Student: The target is a DUF3737 family protein from Lactobacillaceae: MQIIKEKYFEGERPLYGLSDTILENITFGEGESPLKETQSLEIKSTIFKYKYPLWYSNNIKVADSTFETMSRSGIWYTNNISIKNSDLQAPKLFRRCKHISLDHVFFSNAEETMWTCEDVKIKNAEINGDYFGKDSLDTYGSRENCIFVSKISRNSSIR

The starting design is a 90-residue minibinder: MSVVELLREVGKNSNDPIVKARAEDIIDIYERGPGADGLLPLIREARDALRYVKRLDPNDPNIELLRQVMQILIKKKPGKVDKEDIKAAR

The two are predicted to dock like this:
Amino acid sequence: MQIIKEKYFEGERPLYGLSDTILENITFGEGESPLKETQSLEIKSTIFKYKYPLWYSNNIKVADSTFETMSRSGIWYTNNISIKNSDLQAPKLFRRCKHISLDHVFFSNAEETMWTCEDVKIKNAEINGDYFGKDSLDTYGSRENCIFVSKISRNSSIR
Amino acid sequence: MSVVELLREVGKNSNDPIVKARAEDIIDIYERGPGADGLLPLIREARDALRYVKRLDPNDPNIELLRQVMQILIKKKPGKVDKEDIKAAR
């Protein structure tokens, strides 16, 4: 397992296809689609500034990281992902994902987030946004110490 | 009409925020190019959107537009990876 530390990446598809790597103190700046088609990554203290991070990826652990407001539509078609102690500021995160574990996460804009996902476990989270969790089969399977804030009258079953 | 043009028309015609969002998602996937599974994710998304629209209103004119999207995608031979077809679809 290799280690990449204290780097800044820009452009289209930085680190495409990366596997078996620890990423620490990385910034993915201007561009799109960082870490597309990756597998078996440990990501720590990393900032995603731009759109489409982590599409088509598998076996991903994220900690102490930030998905900034412009990192919209991230984590699509990605399976076996855990995120903890992280700030998720962008809308449309998580589409068609399986086996998601979130712990100590803050969604400041969860608009249209977590759609068509399976086996979702969320604890110690605050989720601010509308249309969270649409068509997610196991969204209610494990929720612990979570706050959901929405401007629209969604059904209370999400809680 | 192209895949993108058809999907923009679907979004424009619909008053349902979920239909609008699904059309936008398909456009995003289409414009980013296929992953390792080729066009299969796109065909799956278009099929699911079509099923959803039919459940809302089986007489919705967007049903025909979504059928046309599916027909275009299926004709591109949705194998796992076809980079030449992807370039041509841009």
């Amino acid at each position: 397992m290799q280690i990449i530390k204290e780097k800044y990446f820009e452009g289209e598809r930085p680190l495409y296809g990366l596997s078996d790597t620890i990423l620490e103190n990385i910034t993915f700046g201007e561009g799109e689609s960082p870490l597309k088609e990756t597998q078996s990554l440990e990501i720590k203290s990393t900032i995603f500034k731009y759109k489409y991070p982590l599409w088509y990826s598998n076996n991903i652990k994220v900690a102490d990281s930030t998905f900034e407001t412009m990192s919209r539509s991230g984590i699509w078609y990605t399976n076996n992902i855990s995120i903890k102690n992280s700030d998720l500021q962008a809308p449309k995160l998580f589409r068609r994902c399986k086996h998601i574990s979130l712990d100590h996460v803050f969604f400041s804009n969860a608009e249209e987030t977590m759609w068509t996902c399976e086996d979702v476990k969320i604890k110690n989270a605050e989720i601010n946004g509308d249309y969270f969790g649409k068509d997610s089969l196991d969204t209610y399977g494990s929720r612990e110490n979570c706050i959901f804030v929405s401007k629209i009258s969604r059904n209370s079953s999400i809680r | 009409m192209s895949v993108v043009e058809l999907l923009r028309e679907v979004g424009k015609n619909s008053n349902d925020p979920i239909v609008k969002a699904r059309a936008e998602d398909i456009i995003d996937i289409y414009e980013r190019g296929p992953g390792a599974d080729g066009l299969l994710p796109l065909i799956r998304e278009a099929r699911d959107a079509l099923r959803y629209v039919k459940r809302l209103d089986p007489n919705d004119p967007n049903i025909e537009l979504l059928r046309q999207v599916m027909q275009i995608l299926i004709k591109k031979k949705p194998g796992k990876v076809d980079k030449e077809d992807i370039k041509a679809a841009r």

What is the site like?

Tutor: The target's loops present aromatics, including Tyr52, Trp76 and Trp115, among basic residues such as Arg72, Lys92 and Arg96. Binder helices 2 and 3 lie against them. Every structure and binding effect here is computed, not measured.

Student: What does the mutant R32G/I86L do?

Tutor: Predicted affinity is higher, and both edits stay. Binder Gly32 gives up arginine's contacts with target Glu32, Tyr52 and Trp55, but its backbone hydrogen-bonds to target Lys36 as well as Arg13. Binder Asp28 gains hydrogen bonds to target Tyr52 and Ser73, while Leu86 only grazes the target's Arg13. Removing bulk may let helix 2 settle, though neither edit is isolated.

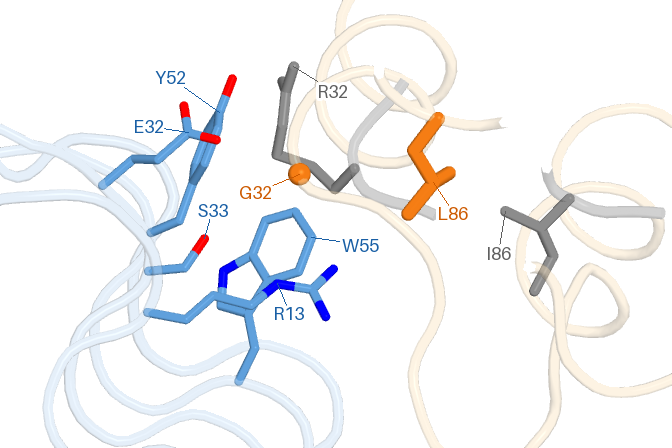
R32G/I86L near target Arg13, Glu32, Tyr52 and Trp55, with old side chains gray, new ones orange and target residues blue. Each close-up shows one of several predicted models, with close polar atoms joined by dashes; some don't hold up in repeat predictions, and the text doesn't count them.

Student: And D28E/E31P?

Tutor: It is far inferior by the score, with no reliable placement of the binder. The original acids pair with target Lys51, Arg72 and Lys92. Glutamate may be too long at binder position 28, or proline may distort helix 2.

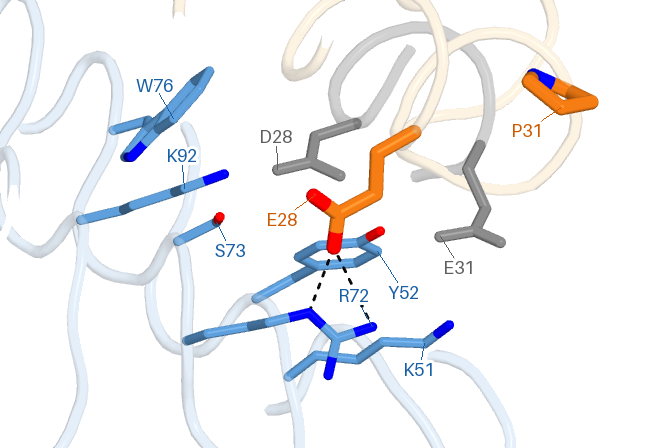
D28E/E31P with target Lys51, Tyr52, Arg72 and Lys92.

Student: What about G32K/E45I?

Tutor: A large predicted loss, and the binding mode becomes uncertain. Lysine could crowd the backbone's approach to target Arg13 and Lys36, while isoleucine cannot reproduce binder Glu45's polar bonds to target Tyr77 and Arg96.

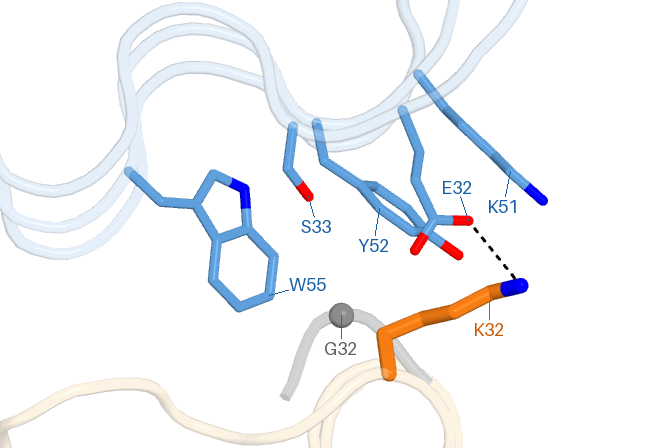
G32K with target Glu32, Lys51, Tyr52 and Trp55.

Student: How does R90V fare?

Tutor: It is predicted to bind more weakly. The binder's terminal residue loses its salt bridge to target Glu12. The binder also shifts, and its Asp28 loses contacts with target Ser73 and Trp76, so that bridge may help hold the orientation.

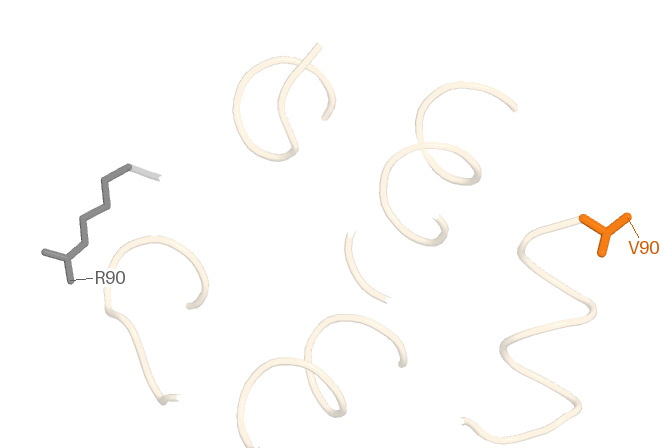
R90V, with the old binder laid onto the new pose.

Student: What happens with D28R/D48L?

Tutor: Predicted affinity is much lower, and no dependable complex emerges. Arginine puts positive charge where binder Asp28 pairs with target Arg72 and Lys92, and leucine removes an acid facing target Arg96. Either could be responsible.

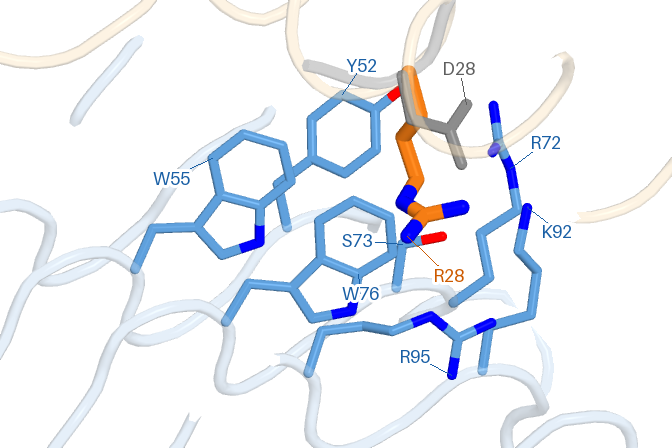
D28R laid onto the earlier design's pose, with target Arg72, Trp76 and Lys92.

Student: And E31D?

Tutor: This is predicted to bind more tightly and becomes the best design so far. The shorter acid on helix 2 keeps the salt bridge to target Lys51 and still hydrogen-bonds to and rests against Tyr52, but loses the bridge to Arg72. Perhaps it fits more comfortably; the contacts alone don't explain the gain.

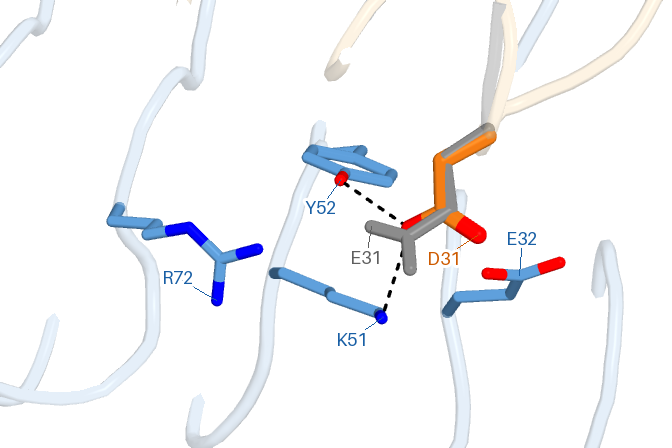
E31D with target Glu32, Lys51, Tyr52 and Arg72.

Student: What does I29T/D31H give?

Tutor: A large predicted loss, without a trustworthy pose. Threonine offers less hydrophobic surface where binder Ile29 meets target Trp76, and histidine lacks the negative charge that suits target Lys51. Their effects can't be separated.

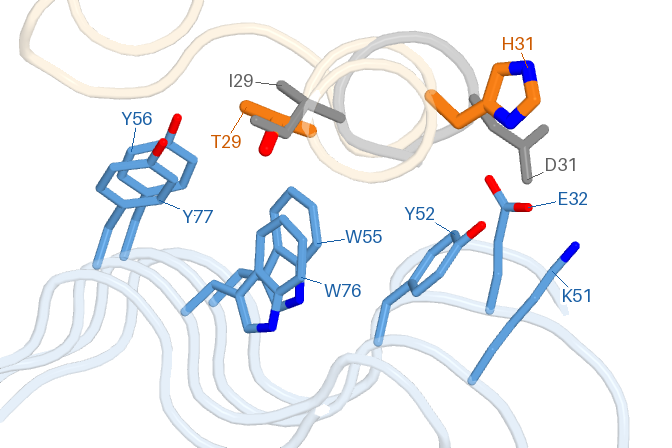
I29T/D31H with target Lys51, Tyr52 and Trp76.

Student: What about E45Q?

Tutor: It is predicted to bind much more weakly. On helix 3, glutamine retains the hydrogen bond to target Tyr77 but loses the Arg96 salt bridge and the packing against both. Binder Pro34 also loses its backbone bond to target Arg13. The cost may involve packing as well as charge.

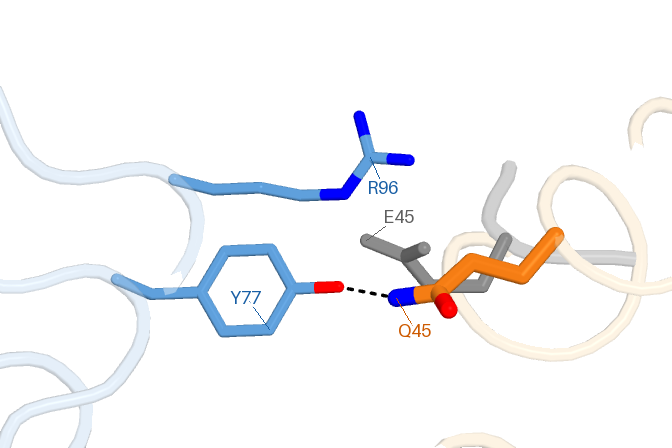
E45Q with target Tyr77 and Arg96.

Student: And D48F?

Tutor: Predicted affinity is lower. The ring, also on helix 3, lies against target Arg96, but apparently doesn't make up for aspartate's salt bridge to it.

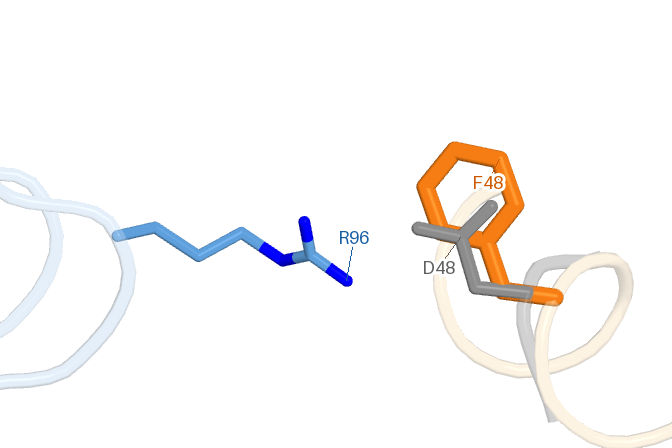
D48F with target Arg96.

Student: How does R22A compare?

Tutor: By the score it is far inferior, and the binder's position is unresolved. Binder Arg22, on helix 2, pairs with target Asp135 while sitting near the like-charged Arg96. Alanine removes both length and charge, and either might matter.

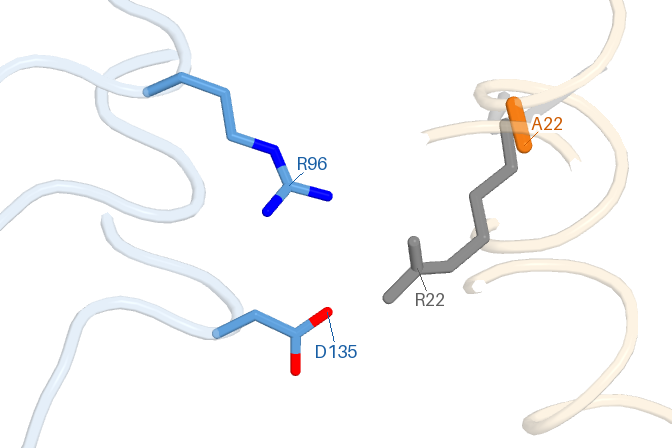
R22A laid onto the earlier design's pose, with target Arg96 and Asp135.

Student: What does E45K do?

Tutor: Predicted affinity is about unchanged, and the edit isn't kept. Lysine loses the bonds to target Tyr77 and Arg96, yet still rests against Arg96 despite their like charges. Binder Asp25 trades target Lys92 for Arg96, and binder Glu24 picks up Lys92. This rearrangement may explain why lysine is tolerated when glutamine isn't.

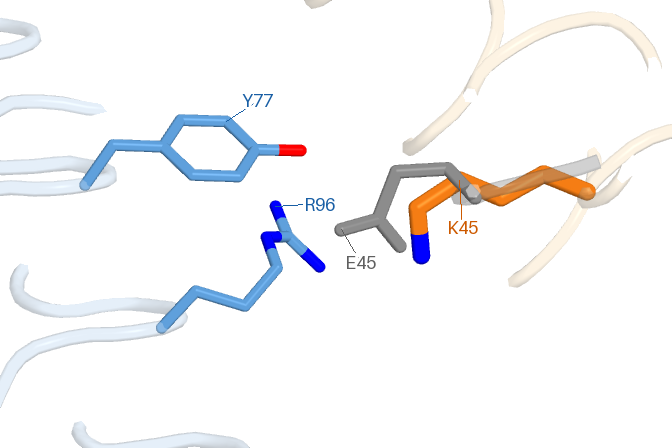
E45K with target Tyr77 and Arg96.

Student: And D31N/E45K?

Tutor: The predicted loss is large, with no convincing docked arrangement. Since E45K alone is neutral, suspicion falls on removing the charge facing target Lys51, or on the combination.

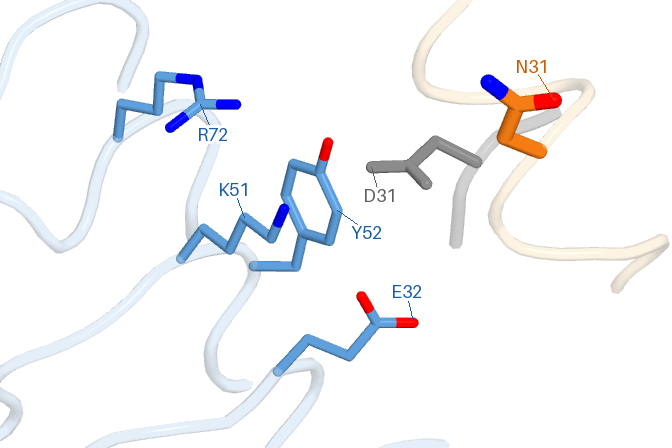
D31N with target Glu32, Lys51, Tyr52 and Arg72.

Student: What happens with G32Q?

Tutor: Predicted affinity is far lower. Glutamine hydrogen-bonds to target Lys36 and touches Tyr52 and Trp55, but the backbone bonds from binder positions 32 to 34 to target Arg13 and Lys36 disappear. A long side chain here seems to obstruct that close approach.

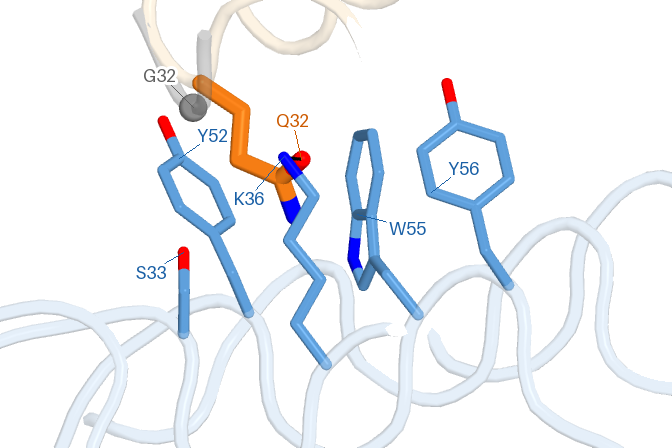
G32Q with target Lys36, Tyr52 and Trp55.

Student: What about D28W?

Tutor: This mutant is predicted to bind far more weakly. Tryptophan leans on target Tyr52 and Ser73, but loses aspartate's hydrogen bonds to them and its salt bridges to Arg72 and Lys92, and the binder shifts. This spot appears to need a small acid.

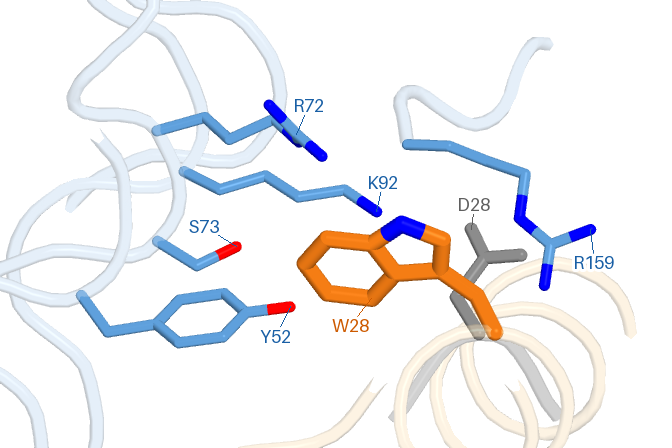
D28W, with the old binder laid onto the new pose, near target Tyr52, Arg72, Ser73 and Lys92.

Student: And R22K?

Tutor: A predicted gain, so it carries forward. Lysine makes no lasting target contact, giving up the bridge to target Asp135 but avoiding Arg96. Relieved repulsion may help, yet alanine would relieve it too, so the contacts don't explain their opposite outcomes.

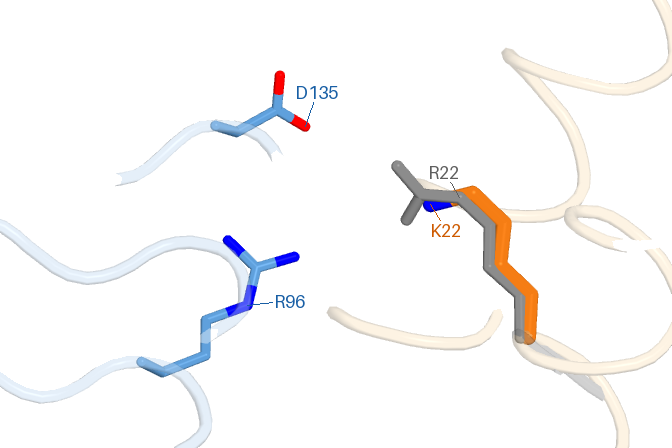
R22K with target Arg96 and Asp135.

Student: How does I26L/Q68R fare?

Tutor: By the score it is superior to the best design so far, and both edits stay. Neither position, on helices 2 and 4 respectively, consistently touches the target before or after. Binder Glu45 gains packing against target Tyr77, suggesting an indirect effect that can't be assigned to either edit.

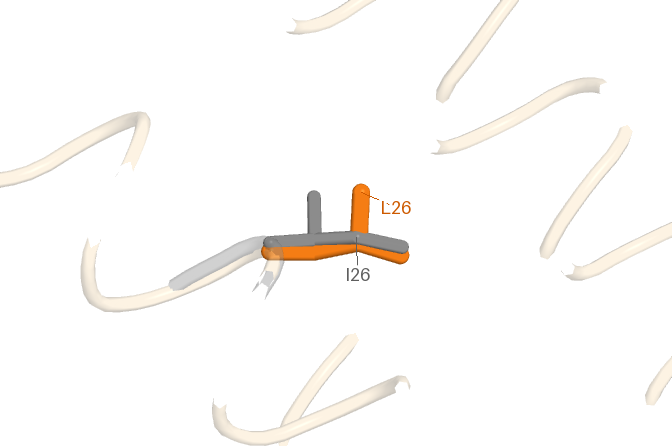
I26L, with no target residue close enough to draw.

Student: Which design is best overall?

Tutor: The one carrying R22K/I26L/E31D/R32G/Q68R/I86L: MSVVELLREVGKNSNDPIVKAKAEDLIDIYDGGPGADGLLPLIREARDALRYVKRLDPNDPNIELLRRVMQILIKKKPGKVDKEDLKAAR

Its predicted affinity is much higher than the starting design's, and its interface is modelled with confidence.

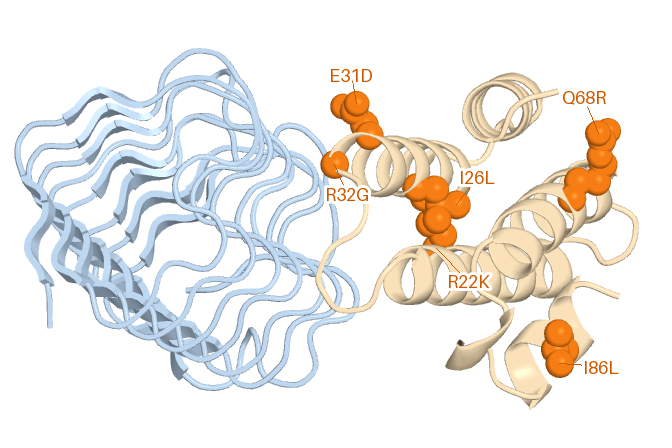
The final complex, with the target pale blue, the binder pale orange and side chains that differ from the start as orange spheres.

Student: So what does this target want from a binder?

Tutor: The predictions favor short acids along binder helix 2: Asp25 for target Lys92 and Arg95, Asp28 for target Tyr52, Arg72, Ser73 and Lys92, and Asp31 for target Lys51 and Tyr52. Nonpolar binder Ala21 and Ile29 cover target Trp115 and Trp76. Glycine at binder position 32 appears to let the backbone reach target Arg13 and Lys36. On helix 3, Glu45 and Asp48 engage the target's Arg96. Elsewhere on the binder, lysine is favored at 22 and arginine at 90.

They argue against bulk at binder positions 28 and 32, removing the acid at 31 or 48, glutamine at 45 and alanine at 22, although the evidence for needing charge at 31 comes from paired edits.